Researcher: A histidine on a target helix stands out at this site, where two nanobody loops converge on it. The target is an AbiEii/AbiGii toxin family nucleotidyl transferase from an Actinomycetes bacterium.

Its sequence is: MKTSIAGEPWEELFDLAVGLIDHVSLNSKVEWSFGGGTVLMFRLNHRRSKDIDIFIADQQLLGMFSPRLHDYVHALTASYSEEVQAIKLQFPMGEIDFIVAESLTQTPFEKSEVRGRPVMLETPAEIIAKKLWHRGHLATGRDLFDLAAVAAHDPALLRGAKISMQKNAETFLYQCRVRERVIRAQYEAIDTLDFHLSYEDSMELARSMLSPLISSQ

The starting nanobody is: QVQLQESGGGLVQAGGSLRLSCAASGTIRNINLMGWYRQAPGKERELVAGIYGQSYPYYADSVKGRFTISRDNAKNTVYLQMNSLKPEDTAVYYCAVRLRSLRRVGVLQIYWGQGTQVTVSS

Predicted structure:
């Protein structure tokens, strides 16, 4: 049982996610993009990531991806959670999230092809902007790792995200300080690929990117 | 698609220095990592030093402070300056380039040089 080129968890989850989008698209116009940690993995090869994050512009379409409301979703999985702005579907190989969110940056995605499908892939700026904007007050080791990986790869990639990161820049750094033991444990448990940086050095990179935003408020 | 030409290996006394170079040619875009791996007899290939993204250097703990990686972007060439060499640094050193294609994501592409022998005598 080798998981060499084909059969990676994200590949199976991606095919399932796009299949659902295709089904909904038969009767609705679905504007969507592919983002989150797995797209950062495509761009940076920084850590292993498997979950599929699909961003939808239209709130009215979110329910179309609910296993509670639709048999075509329930047939794929009965294990899910439903939030005001997201539906999260659980599968043995990982999770598919359908998330309602607006673009936060001026260049939020780029055309690409994933597994033979045309896809709008979020840029590193958009991905980090969303992490800090929506979840910065709930800082995690993985969010720290992703921020540090983008900054180490090329800090210019974060230029378009500065306004969005400003919202929770102070809170993010505060959480990293007061919850250090938990965040460090999460950080050190990450299945890394090309990016290898200690927790301490990653915190220094994060401070260098976020602290100027606090003082400019 | 990518060709890697290594040079600079050889035999050196313990405490000595060597400088490895690796020139990359062909279709080179979206470099995630460019650097050096090594493999001693009977051991697994290990990452020694690399440049992550545009300019961020990484060093294995066993070589920190002794080895320095640098890149000449105009020539697509990476250099590994190896100082204070020890017999345990003896290995075949491989240049490696990892690329990502934004047009066809999910395809992992790593290119290897032919390897250059480094031998450190005591």
């Amino acid at each position: 049982m080798k998981t060499s080129i084909a059969g990676e968890p994200w590949e199976e989850l991606f095919d399932l996610a796009v299949g659902l989008i295709d089904h909904v698209s038969l009767n609705s116009k679905v504007e969507w993009s592919f983002g989150g940690g797995t797209v950062l993995m495509f761009r940076l090869n920084h850590r292993r990531s498997k979950d599929i994050d699909i961003f939808i512009a239209d709130q009215q379409l979110l329910g179309m991806f609910s296993p509670r409301l639709h048999d075509y979703v329930h047939a794929l999985t009965a294990s899910y959670s439903e939030e005001v702005q997201a539906i999260k579907l659980q599968f043995p190989m990982g999770e598919i999230d359908f998330i309602v969110a607006e673009s936060l940056t001026q260049t939020p995605f780029e055309k690409s092809e994933v597994r033979g499908r045309p896809v709008m892939l979020e840029t590193p700026a958009e991905i980090i902007a969303k992490k800090l904007w929506h979840r910065g007050h709930l800082a995690t080791g993985r969010d720290l790792f992703d921020l540090a990986a983008v900054a180490a790869h090329d800090p210019a990639l974060l230029r378009g995200a500065k306004i969005s990161m400003q919202k929770n820049a102070e809170t993010f750094l505060y959480q990293c300080r007061v919850r250090e033991r938990v965040i460090r444990a999460q950080y050190e448990a990450i299945d890394t690929l090309d990016f290898h940086l200690s927790y301490e050095d990653s915190m220094e990179l994060a401070r260098s990117m976020l602290s100027p935003l606090i003082s400019s408020q | 698609q990518v060709q890697l030409q290594e040079s600079g290996g050889g035999l050196v006394q313990a405490g000595g220095s060597l400088r490895l170079s690796c020139a990359a040619s062909g279709t080179i875009r979206n470099i995630n990592l460019m650097g050096w791996y090594r493999q001693a007899p009977g051991k697994e290939r290990e990452l020694v030093a690399g440049i992550y993204g545009q300019s961020y250097p990484y060093y294995a703990d066993s070589v920190k402070g002794r080895f320095t990686i640098s890149r000449d972007n105009a020539k697509n060439t990476v250099y590994l300056q190896m100082n204070s060499l020890k017999p345990e640094d003896t290995a075949v050193y491989y240049c490696a380039v990892r690329l990502r294609s934004l047009r066809r994501v999910g395809v992992l592409q790593i290119y290897w040089g032919q390897g250059t022998q480094v031998t450190v005598s005591s």

How should I read the trials?

Modeller: The structures and outcomes are all computed, and none of these binders has been made or measured. Numbering runs sequentially along each chain, without an antibody scheme. Each trial is compared with the parent, the best design so far.

Researcher: What does Y52M do? In the binder's CDR2, Tyr52 hydrogen-bonds to the backbone of target Leu44 and rests against Ala152, His153, Asp194 and Phe195.

Modeller: Predicted affinity falls sharply, and the parent stays. The variant has no reliable placement. Flexible methionine probably cannot replace the broad ring and its hydroxyl.

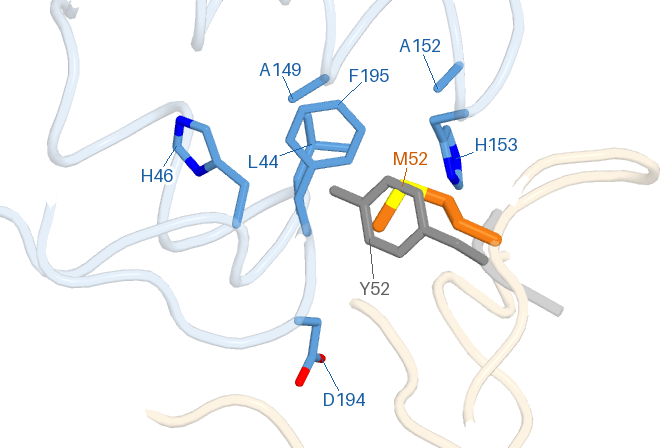
Y52M is shown near target Leu44, His153 and Phe195, with the old side chain gray, the new one orange and target residues blue. Each close-up shows one of several predicted models, with close polar atoms joined by dashes; a bond that most other predictions lack is treated as absent in the text.

Researcher: And Y58H? Binder Tyr58, also in CDR2, lies against target His196.

Modeller: The swap is predicted to be tolerated, with no gain, so it is not kept. His58 still meets His196, suggesting a smaller ring suffices. Binder Gln54 loses its contacts with target His153 and Asp154, while binder Asn32 and Tyr52 gain others.

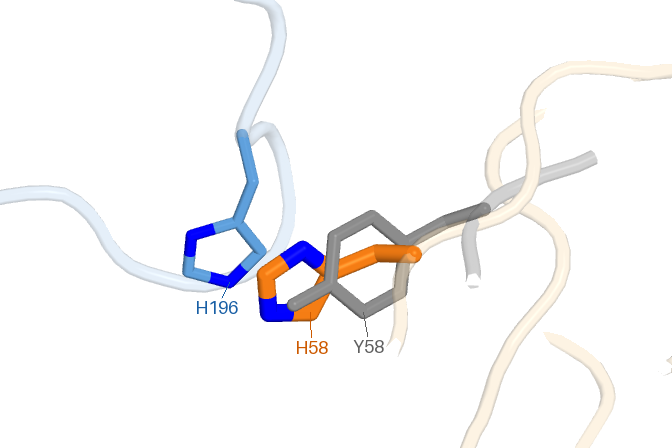
Y58H is shown beside target His196.

Researcher: What about Y56D with Y58R? In CDR2, Tyr56 touches target Ala152 and Leu197, while Tyr58 meets His196.

Modeller: The pair is predicted to be severely damaging, leaving the binding position uncertain. A carboxylate may suit those nonpolar neighbors poorly, but neither swap is isolated.

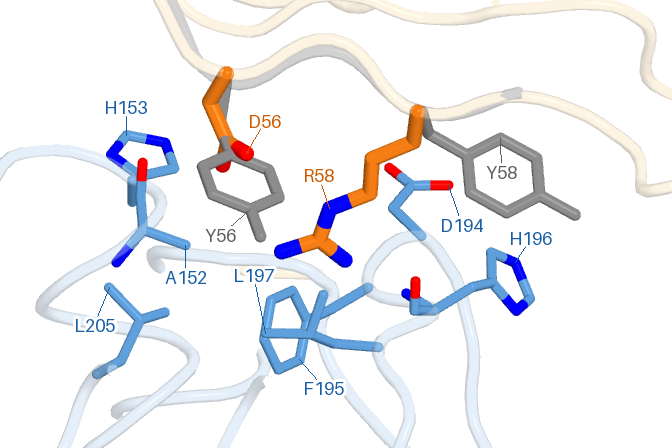
Y56D and Y58R are overlaid on the parent's pose near target Ala152, His196 and Leu197.

Researcher: How do G53R and R103Y fare together? Gly53 in CDR2 grazes target His153, and Arg103 in CDR3 hydrogen-bonds to target Glu113, backbone to backbone.

Modeller: Predicted affinity falls steeply, and no dependable complex emerges. Arginine might crowd the glycine's space, or tyrosine might disturb CDR3.

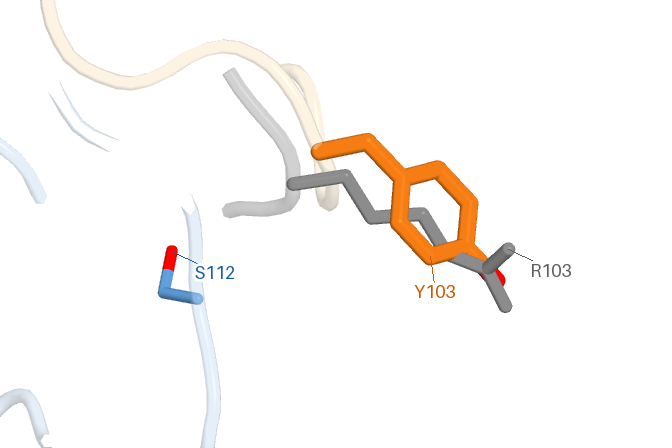
R103Y is shown near target Ser112.

Researcher: What of R98F? Arg98 in CDR3 contacts target Asn45 and forms a salt bridge with Asp194.

Modeller: It is predicted to be highly damaging. The new contacts are unresolved, but phenylalanine cannot pair with the aspartate's charge, a likely cost.

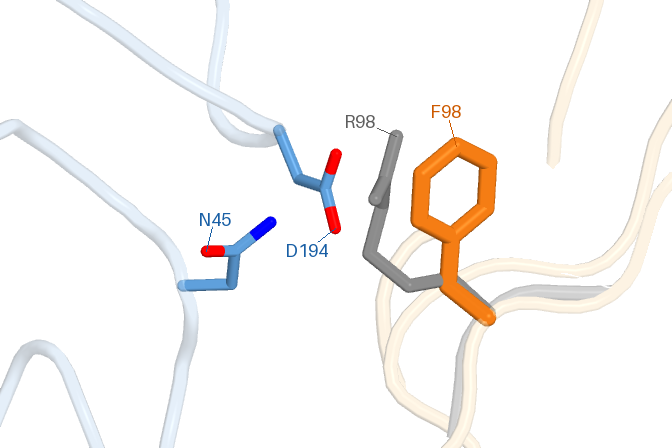
R98F is overlaid on the parent's pose beside target Asn45 and Asp194.

Researcher: Suppose I31V comes with Y52H. Ile31 in CDR1 only brushes target His153, while binder Tyr52 spans target Leu44, His153 and Phe195.

Modeller: There is a large fall in predicted affinity, with no trustworthy pose. Histidine may be too short to reproduce tyrosine's hydrogen bond, though I31V could contribute.

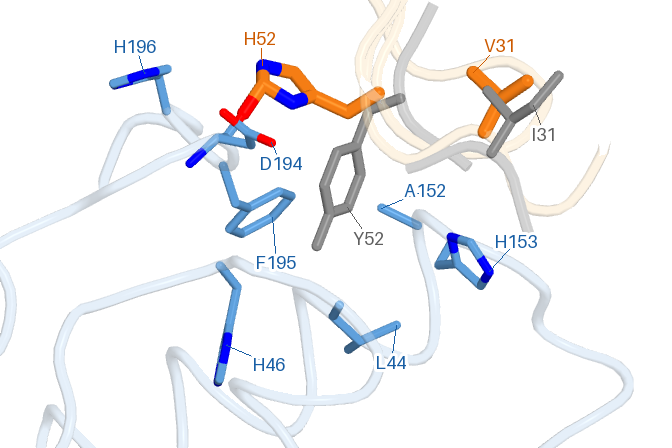
I31V and Y52H are shown with target Leu44, His153 and Asp194.

Researcher: What does Y52K make of that tyrosine's place against target Ala152 and Phe195?

Modeller: It is predicted to be very damaging, and the binder cannot be placed with confidence. Lysine can donate hydrogen bonds, but a charged, flexible chain probably fits a ring's niche badly.

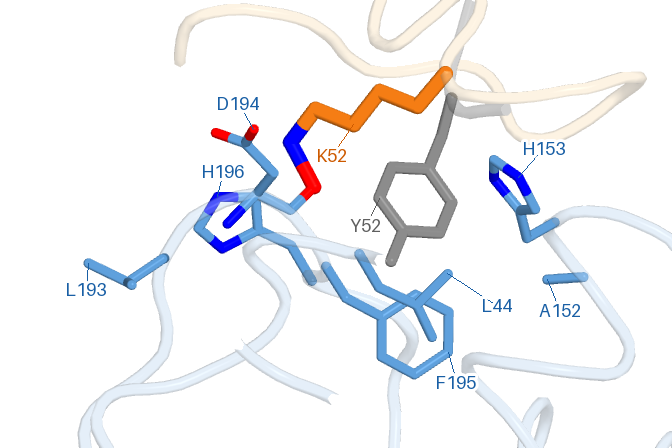
Y52K is shown among target Leu44, Ala152, His153 and Phe195.

Researcher: And Y52L, replacing the same ring and its bond to target Leu44?

Modeller: Predicted affinity falls far below the parent's. No pose is convincing, but the outcome suggests that hydrophobicity alone is insufficient here.

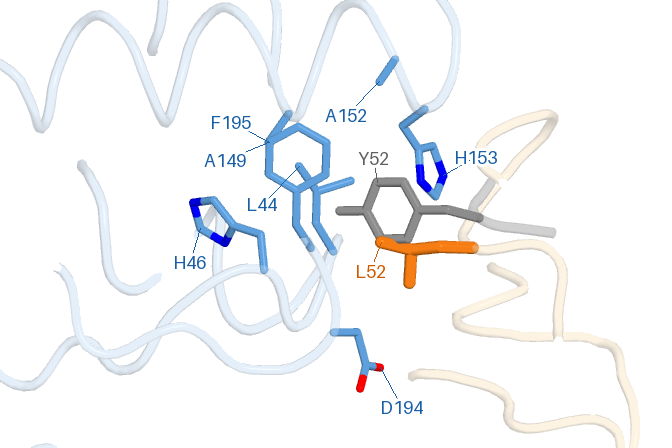
Y52L is shown among target Leu44, His153 and Phe195.

Researcher: What about R103K, where the binder's arginine bonds through its backbone to target Glu113?

Modeller: Predicted affinity is essentially unchanged, so the parent stays. Lys103 only skims Glu113, and some packing against target Leu44, Asn45 and Asp194 disappears. The contacts don't explain why this costs so little.

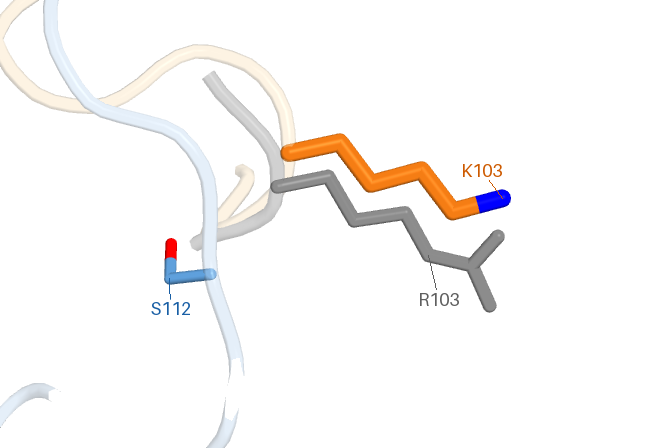
R103K is shown near target Ser112.

Researcher: Consider Y52K with Y56S. Both binder tyrosines touch target Ala152, and Tyr56 also reaches Leu197.

Modeller: Together they are predicted to be severely damaging. The arrangement is uncertain, plausibly because so much aromatic surface is gone. Y52K is already costly alone, so serine's share is unknown.

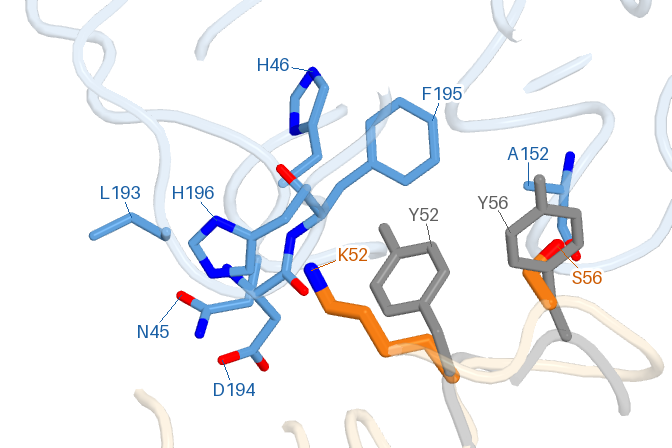
Y52K and Y56S are overlaid on the parent's pose near target Ala152, Asp194 and Phe195.

Researcher: And N32L with Y58A? Asn32 in CDR1 touches target Leu44 and hydrogen-bonds to His153, while binder Tyr58 leans on target His196.

Modeller: Predicted affinity falls, and the geometry is unsettled. Leucine's side chain cannot hydrogen-bond and alanine has little reach, so either could matter.

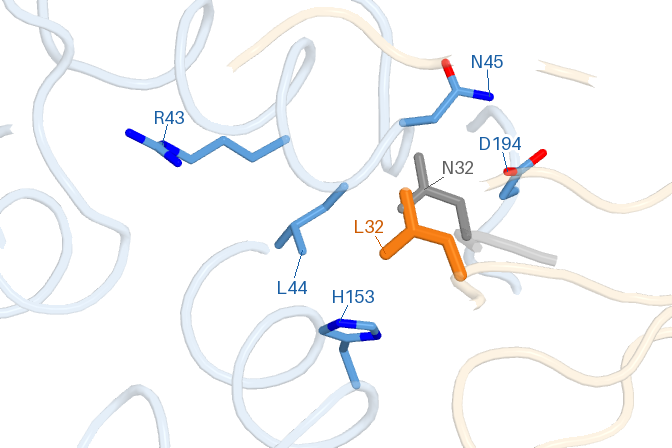
N32L is shown near target Leu44, His153 and Asp194.

Researcher: What happens with Y58D and I110S? Binder Tyr58 contacts target His196, and Ile110 in CDR3 has no lasting target contact.

Modeller: Predicted affinity rises, and both swaps pass into the new parent. Asp58 keeps the His196 contact and hydrogen-bonds to its backbone, while Ser110 finds no steady partner. Framework Leu47 now meets His196 too. Binder Asn32 trades packing on target Leu44 for hydrogen bonds to that backbone and Asp194, and binder Arg98 leaves target Asn45. The added bonds may explain the gain, but neither swap can take sole credit.

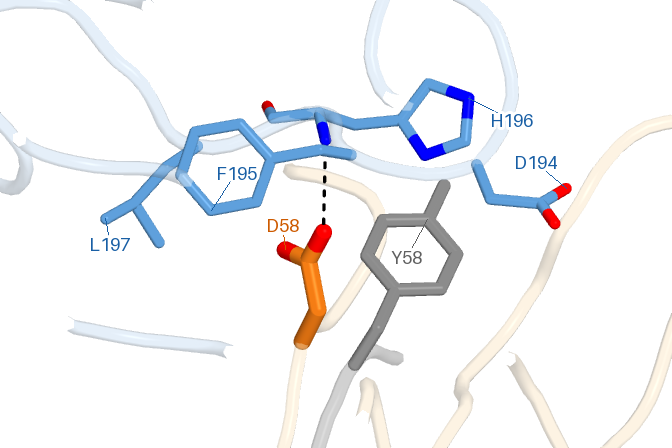
Y58D is shown beside target Phe195, His196 and Leu197.

Researcher: From that parent, what do N32L and D58A do? Binder Asn32 bonds to target Leu44, His153 and Asp194, and binder Asp58 to the His196 backbone.

Modeller: They are predicted to be strongly damaging. Leu32 merely rests on Leu44, and Ala58 hardly reaches His196. In the framework, Leu47 loses His196, and Lys64 loses a salt bridge to target Asp201. Dismantling this polar network is the likely cause.

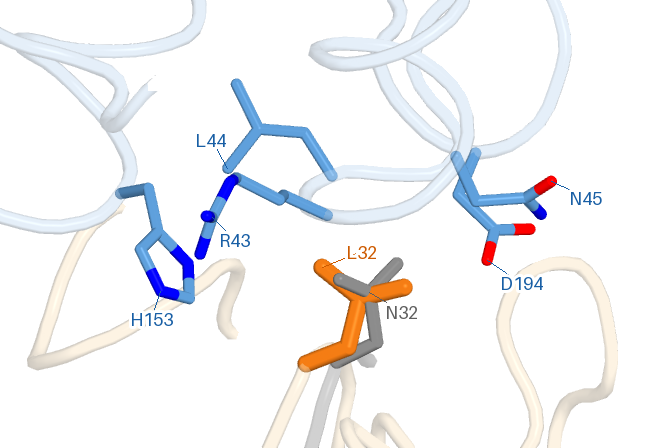
N32L is shown with target Leu44, His153 and Asp194.

Researcher: How about Y52M with D58L? The old side chains hydrogen-bond to the target backbone at Leu44 and His196, respectively.

Modeller: Predicted affinity falls. Met52 still lies against target Ala152, His153 and Phe195, and Leu58 touches Phe195, but both bonds vanish. Binder Val105 also loses target Leu121. Nonpolar contact apparently does not make up the difference.

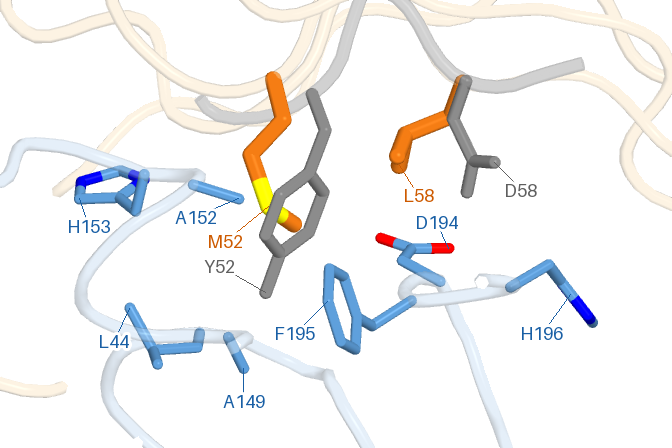
Y52M and D58L are shown near target Leu44, His153, Phe195 and His196.

Researcher: And L33H with Y52Q? Leu33 in CDR1 touches target Asp194, which also borders binder Tyr52.

Modeller: This combination is predicted to be very damaging and yields no credible pose. Glutamine offers hydrogen bonding without a ring, which may be inadequate, though His33 could share the blame.

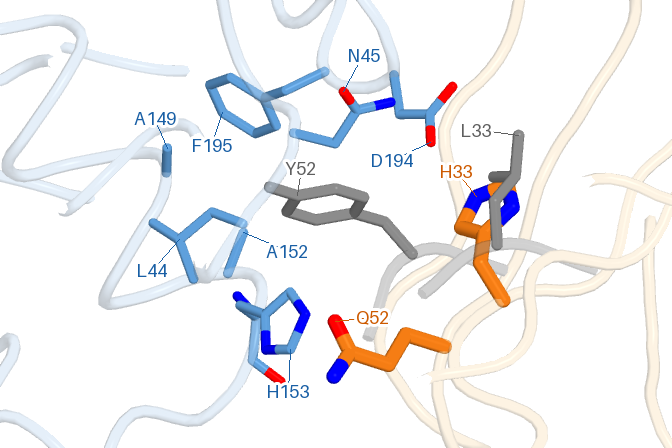
L33H and Y52Q are overlaid on the parent's pose near target Leu44, His153 and Asp194.

Researcher: What does L108F do? Leu108 in CDR3 sits against target Asn45.

Modeller: It is predicted to be strongly advantageous, and this design becomes the parent. Phe108 retains Asn45 and reaches target Phe42, although binder Arg100 loses a hydrogen bond to target His153. The larger, flat side chain probably adds useful aromatic packing.

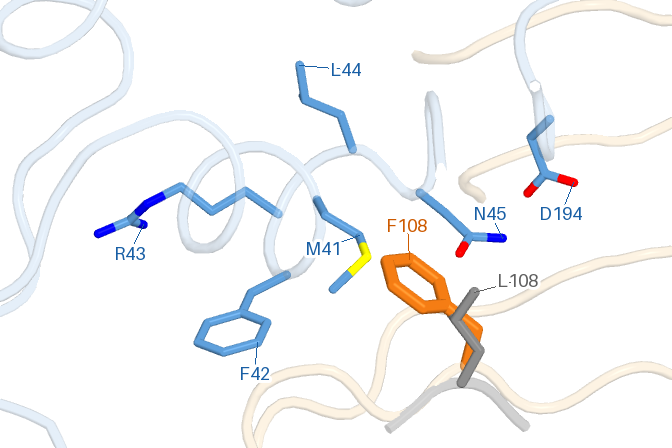
L108F is shown beside target Phe42 and Asn45.

Researcher: What about Q109Y? Gln109 in CDR3 has no consistent target partner.

Modeller: Predicted affinity holds about level, so the parent stays. Tyr109 touches target Lys2, perhaps too peripheral a contact to matter.

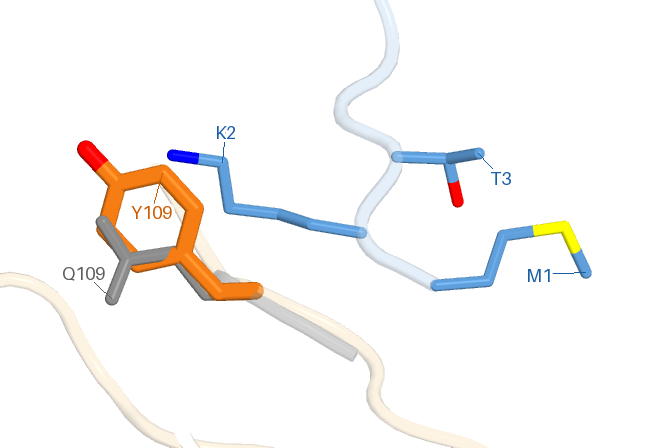
Q109Y is shown near target Met1, Lys2 and Thr3.

Researcher: And N32M with Y56D? Binder Asn32 bonds to target Leu44, His153 and Asp194, while binder Tyr56 covers target Ala152, Leu197 and Leu205.

Modeller: Predicted affinity falls heavily, with no reliable placement. Removing a polar amide and putting charge against a nonpolar patch are both plausible causes.

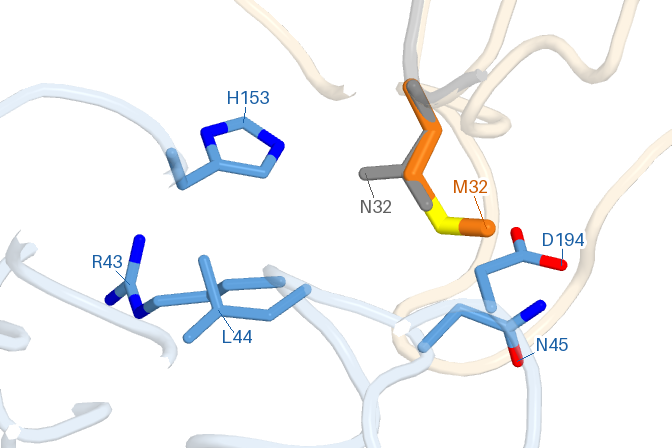
N32M is overlaid on the parent's pose near target Leu44, His153 and Asp194.

Researcher: Which design is best overall?

Modeller: The one carrying Y58D, L108F and I110S. Its predicted affinity is far above the starting design's, and its interface is modelled with confidence.

Its sequence is: QVQLQESGGGLVQAGGSLRLSCAASGTIRNINLMGWYRQAPGKERELVAGIYGQSYPDYADSVKGRFTISRDNAKNTVYLQMNSLKPEDTAVYYCAVRLRSLRRVGVFQSYWGQGTQVTVSS

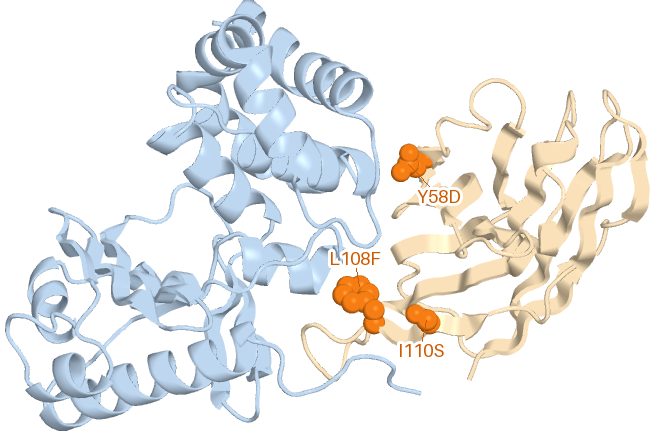
The final complex shows the target in pale blue and the binder in pale orange, with the Y58D, L108F and I110S side chains as orange spheres.

Researcher: What does this target want from a binder?

Modeller: The predictions favor tyrosine at binder position 52, pairing a ring against target His153 and Phe195 with a hydrogen bond to the Leu44 backbone. In CDR3, they favor positive Arg98 opposite target Asp194, and aromatic Phe108 against target Phe42, which binder Val105 also touches.

They also favor polar Asn32 among target Leu44, His153 and Asp194, Tyr56 over the nonpolar patch around target Leu197, and Asp58 accepting a hydrogen bond from the target's His196 backbone, though that evidence comes from paired swaps. Binder positions 58, 103 and 109 show some latitude.

The predictions argue against replacing binder Tyr52, removing the charge at 98, or adopting combinations that make position 32 nonpolar or position 56 small and polar.